A methionine lay amid the strands that formed this binding site, with aromatic side chains nearby and acidic loops at the edges. It belonged to the target, a translation elongation factor EFTu-like domain-containing protein from Rubroshorea leprosula.

The target sequence was: MPLVEWPCLFEVLDAVEIAPRDLKGPSRMPIIDKFKDMGTVVMGKVESGTMCEGDSLLVMPNKAQVKVLAIYCDEDKAIRAGPGENLQVKLSGIEEEDVLSGFVLCSVGKCFKL

The starting nanobody was: EVQLVESGGGLVQPGGSLRLSCVGSGRISSKYRMGWYRQAPGQEPEFLARIGIFGKTDYADSVKGRFTISRDLAKSTVYLQMDYLKPEDTAVYYCNARGWNGSDDAWGQGTQVTVSS

Nothing was measured in a lab: every structure and every effect came from computational prediction. Residues are numbered sequentially along each chain, not by an antibody scheme.

In the binder's CDR1, R27 and S30 engaged target D33, K31 rested on target F35, and R33 paired with target D74 and E75. In CDR2, I53 and F54 covered that methionine, M43. In CDR3, R98 paired with target E75, while W100 and N101 met target Y72. This design was the first baseline, meaning the best design so far, from which each variant was made and against which it was judged.

In our computational screen, R27M, S30A and I53V together were predicted to leave binding about unchanged. The salt bridge and hydrogen bond to target D33 disappeared, but A30 settled against target F35, V53 kept the contact with target M43, and binder K31 gained a hydrogen bond to the backbone of target K36. The gains may have offset the losses. The baseline stayed as it was.

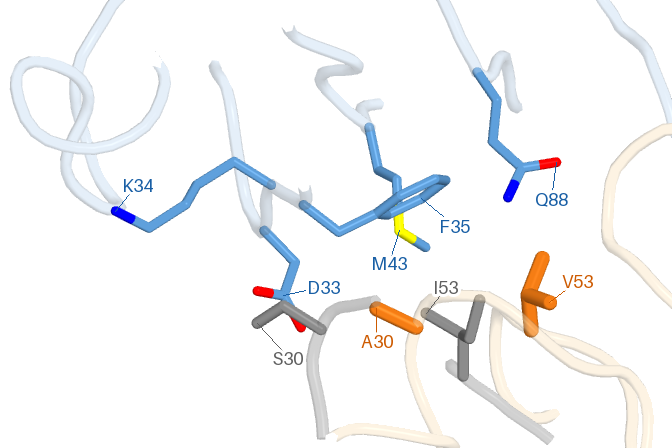
S30A and I53V are shown near target D33, F35 and M43, with old side chains gray, new ones orange and target residues blue. Throughout, dashed lines are the polar contacts of just the one model drawn; the discussion ignores those that don't recur across predictions.

With R27F, F54L and R98S, the variant ranked far below the baseline in predicted binding and could not be placed reliably on the target. The arginines had formed salt bridges with target D33 and E75, and F54 had lain across target I32, M43, G44 and N86 through Q88. Losing either charge or the broad ring could have mattered.

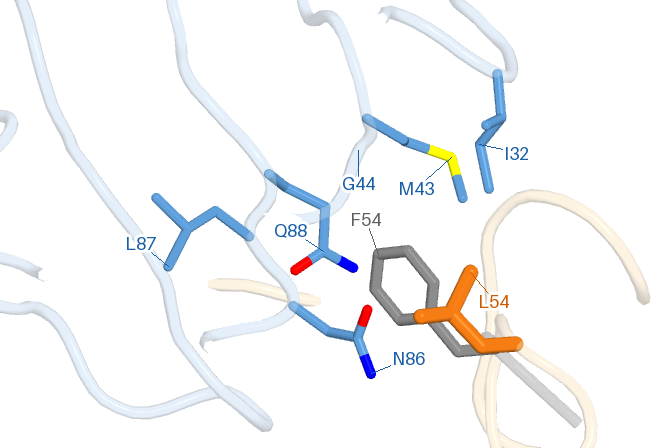
F54L is laid onto the earlier pose, among target I32, M43, G44 and L87.

Adding F54Y and N101W was expected to make binding much weaker. One swap put a hydroxyl on the ring beside target M43, and the other put a bulky indole where asparagine had met target Y72. No dependable model of the complex emerged, and this variant alone could not separate their effects.

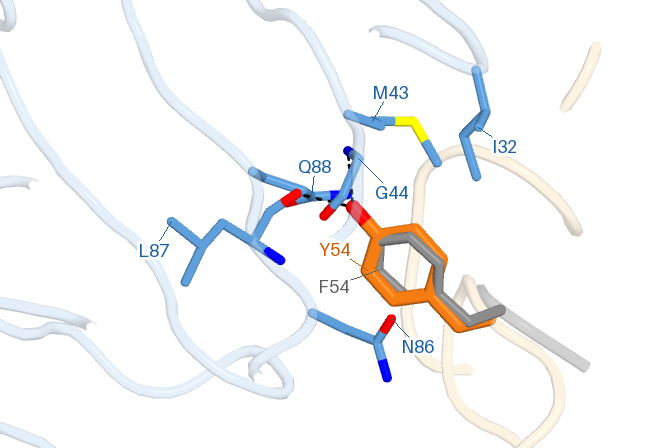
F54Y is shown with target M43, G44, N86 and L87.

The single swap N101G was predicted to weaken binding greatly, and it left the binder's placement uncertain. Glycine had no side chain to replace the asparagine resting against target Y72. It also allows a backbone more freedom, so the cost may have included a looser CDR3.

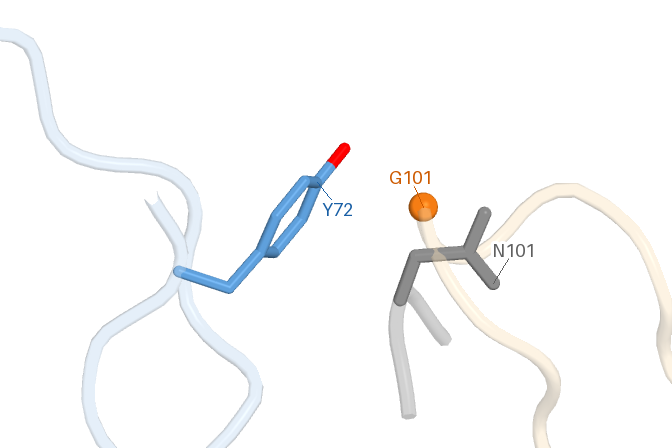
N101G is shown beside target Y72.

With S30G and N101L, the variant likely ranked below the baseline as a binder. It lacked the hydroxyl that had bonded to target D33, and the amide beside target Y72 became a hydrocarbon of similar size. Its position on the target was too doubtful to reveal new contacts, and neither swap could be blamed individually.

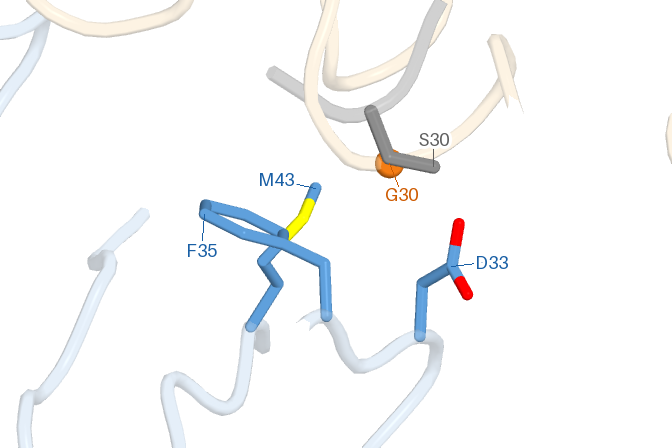
S30G is shown near target D33, F35 and M43.

Introducing R98H and W100N was expected to make binding far weaker. W100 had spread over target F35, D37, V41, Y72 and Q88 and hydrogen-bonded to D37, while R98 had paired with target E75. No convincing pose remained. Asparagine offers much less surface than tryptophan, and histidine is shorter than arginine and mostly neutral, so both swaps plausibly contributed.

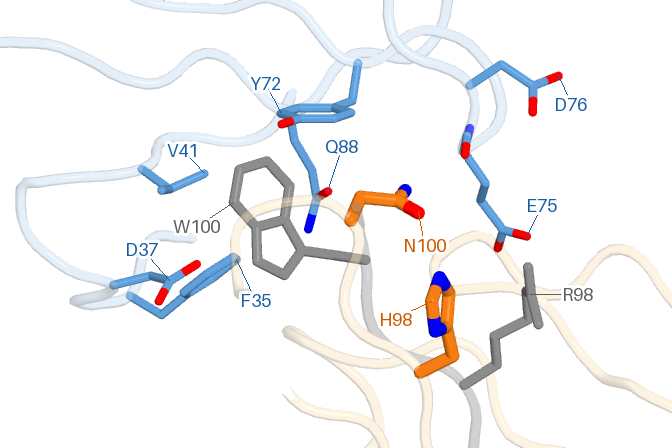
W100N and R98H are shown with target F35, D37, Y72 and E75.

In the screen, R33N, I53L and R98K were predicted to weaken binding. N33 hydrogen-bonded to target E75 and K98 still leaned on it, but the salt bridges to target D74 and E75 were gone. L53 touched target Q88 instead of M43. Binder K31 gained a bond to the target K36 backbone, and W100 reached target K90. These additions may have been too little to repay the lost charge pairing with the acidic loop.

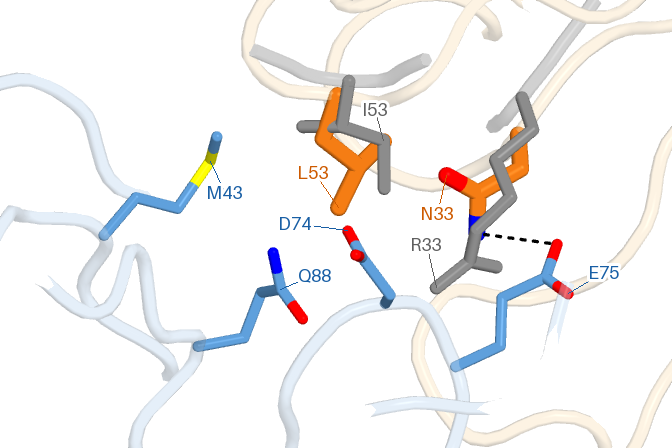
R33N and I53L are shown with target M43, D74, E75 and Q88.

With N101I and G102R, predicted binding fell far below the baseline. N101 had contacted target Y72, and G102 had only grazed target E75. An arginine near an acid can look attractive, but a branched side chain followed by the loss of a glycine may have distorted the loop. The modelled complex was too uncertain to confirm this.

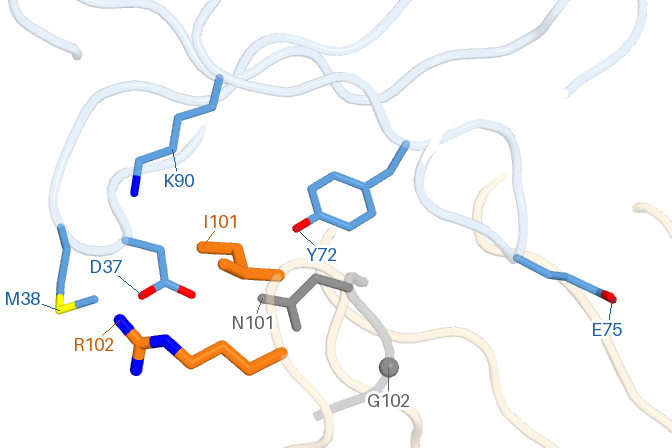
N101I and G102R are shown near target D37, Y72 and E75.

Adding S30Y alone was expected to make binding weaker. Serine had hydrogen-bonded to target D33, whereas the tyrosine variant had no well-defined placement. Because alanine had been tolerated here alongside other swaps, crowding by the large ring seemed a likelier cause than the missing bond.

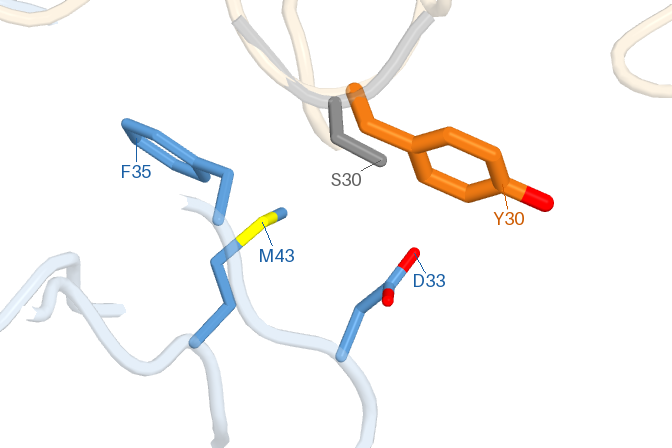
S30Y is shown beside target D33, F35 and M43.

On its own, F54Y was predicted to strengthen binding. The ring stayed against target I32, M43, N86 and L87, gave up Q88, and now hydrogen-bonded to the backbone of target G44 and L87. Binder K31 also gained a bond to the target K36 backbone and a salt bridge with target D37. Tyrosine apparently suited a greasy patch with backbone polar groups within reach. The result also pointed to N101W as the liability in the earlier pairing. This variant replaced the starting design as the baseline.

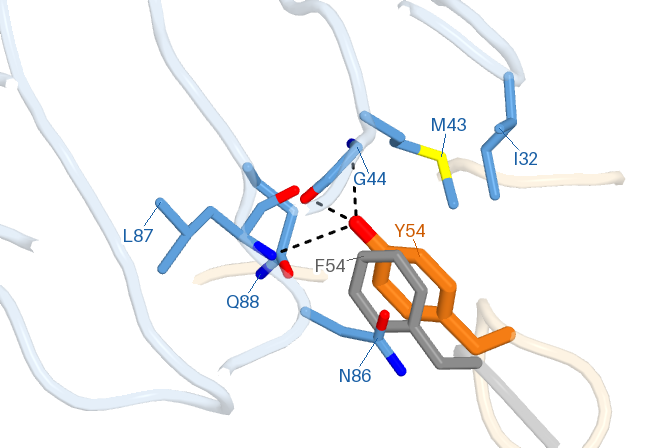
F54Y is shown among target I32, M43, G44 and L87.

With N101F added to the new baseline, the variant ranked far lower in predicted binding. Asparagine had sat against target Y72, and no trustworthy pose was found with phenylalanine. As with the earlier swaps here, the loop as it then stood seemed to accommodate a replacement poorly.

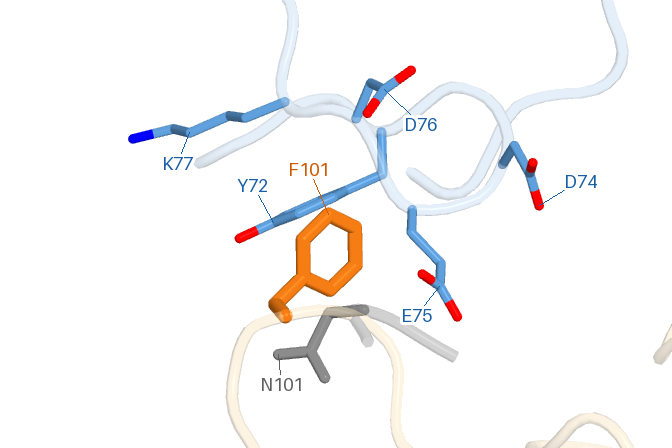
N101F is laid onto the earlier pose, near target Y72, D74 and E75.

Adding S29A, W100Y and N101F together was expected to make binding tighter. The pose shifted, and F101 lay across target D37, V41, A70, Y72, Q88 and K90, much of it ground that W100 had covered. Its backbone bonded to target D37. Y100 nestled against target Y72, E75 and Q88, hydrogen-bonded to E75, and used its own backbone to bond to D37 and Y72. Position 29 made no lasting contact before or after.

Elsewhere, binder I53, Y54 and K56 gained contacts with target F35, D74 and E75 respectively. Binder S30 lost its bond to target D33, and K31 let go of target K36 and D37. Since N101F alone had fared badly, its effect depended on its companions. Perhaps the smaller ring at 100 made room for it, although a role for S29A was not excluded. All three swaps entered the baseline.

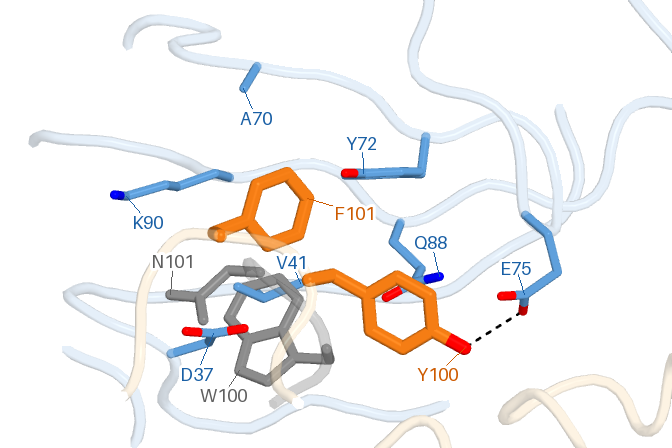
W100Y and N101F are shown with the old binder laid onto the new pose, near target D37, V41, Y72 and E75.

In the screen, S30T, G52H and Y100D were predicted to weaken binding severely, leaving no credible pose. S30 and G52 had only brushed target M43 and E75 respectively, but Y100 had been closely engaged with target Y72, E75 and Q88. Aspartate removed that ring and brought a negative charge near target D37 and E75. Repulsion was plausible, as was crowding by histidine.

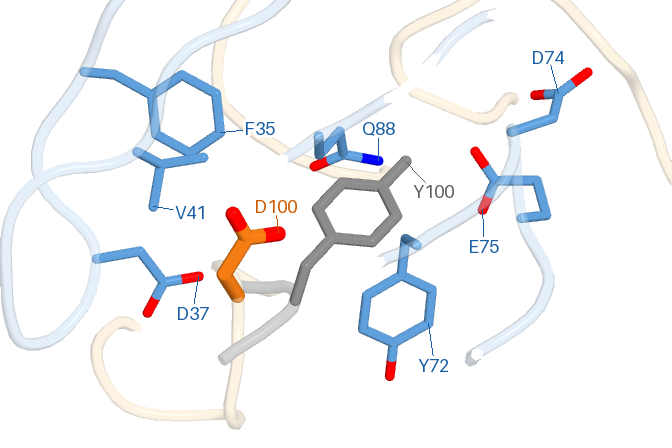
Y100D is laid onto the earlier pose, among target D37, Y72, E75 and Q88.

With the reversion Y54F, the variant likely ranked below the baseline as a binder. Phenylalanine still covered target M43, N86 and L87 and touched Q88 instead of D74, but the bonds to the G44 and L87 backbone vanished. Binder G102 also lost its backbone bond to target D37. The hydroxyl thus appeared useful in both poses, and Y54 stayed.

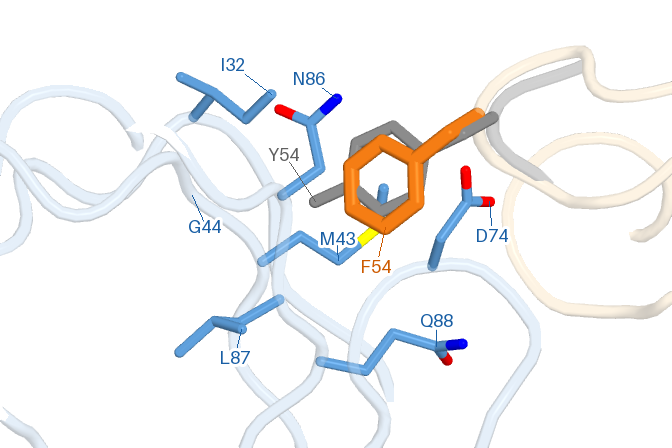
Y54F is shown with target M43, G44, D74 and L87.

Introducing R33H was expected to make binding much weaker. Binder R33 had formed a salt bridge with target E75, and the histidine variant could not be positioned with any assurance. This single swap suggested that the acidic loop needed arginine's reach and charge, consistent with the earlier variant containing R33N.

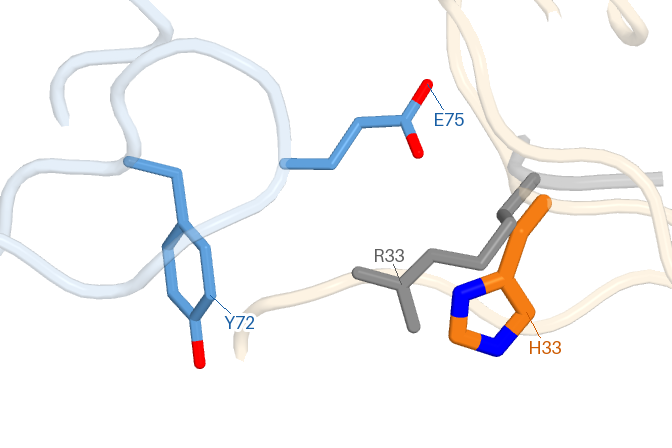
R33H is shown beside target Y72 and E75.

Together, K31R and I53V were predicted to strengthen binding. R31 kept lysine's contact with target F35 and added a salt bridge to target D33 and a hydrogen bond to the target K34 backbone. V53 retained target M43 and Q88 but lost F35. Binder R27 gave up its own bond to the K34 backbone, and G102 lost its bond to target D37. Arginine's ability to engage several partners at once may explain the gain, though neither swap was tested alone. Both were carried forward.

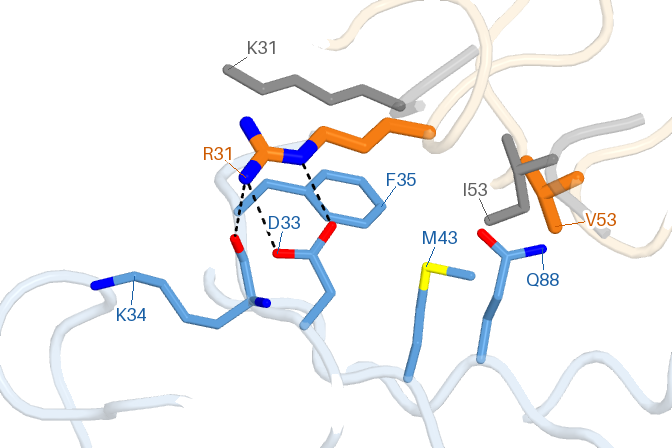
I53V and K31R are shown with target D33, K34, F35 and M43.

With G52S, the variant ranked below the baseline in predicted binding. Where glycine had scarcely reached target E75, serine pressed against it and hydrogen-bonded to target D74. However, binder K56 lost its contact with E75, and Y100 lost its backbone bond to target Y72. Even a small side chain here may have nudged its neighbors out of place, and the swap was not kept.

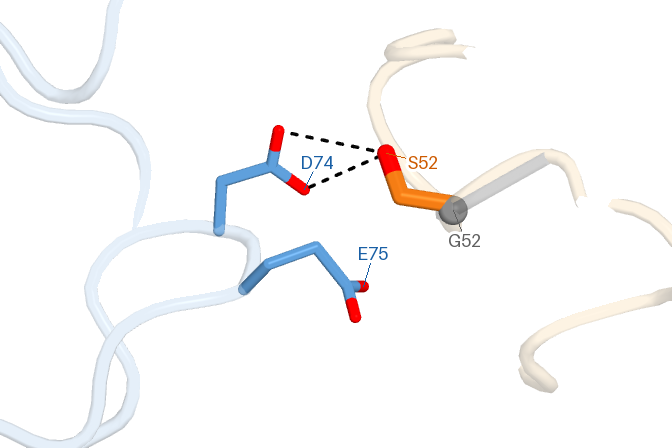
G52S is shown beside target D74 and E75.

The best design overall carried S29A, K31R, I53V, F54Y, W100Y and N101F. It ranked far above the start in predicted binding, with a confidently modelled interface.

Its sequence was: EVQLVESGGGLVQPGGSLRLSCVGSGRIASRYRMGWYRQAPGQEPEFLARIGVYGKTDYADSVKGRFTISRDLAKSTVYLQMDYLKPEDTAVYYCNARGYFGSDDAWGQGTQVTVSS

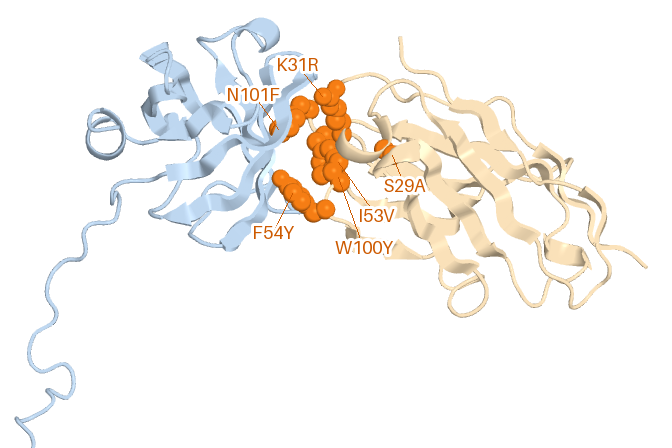
The final complex is shown with the target pale blue, the binder pale orange and the side chains that differ from the start as orange spheres.

For this target, the predictions favored aromatic rings over the strands and positive charges facing the surrounding acids. Binder position 54 did best with tyrosine, which covered target M43 while bonding to the backbone of G44 and L87. Y100 and F101, introduced together, spanned the surface around target V41, Y72 and Q88, and their backbones joined binder S103 in holding target D37. Arginine was favored at binder 33, opposite target E75. Binder R27 and R31 both paired with target D33, although R27 had seemed dispensable in the starting pose, and a modest aliphatic side chain sufficed at 53.

The predictions disfavored a bulky ring at binder 30, even serine in place of glycine at 52, and loss of the arginine at 33 or the hydroxyl at 54. Small polar or acidic residues at 100 also fared poorly, though they were tried only in combinations. Replacing N101 was unfavorable in every variant that retained W100, so the predictions favored treating these neighboring positions as a pair.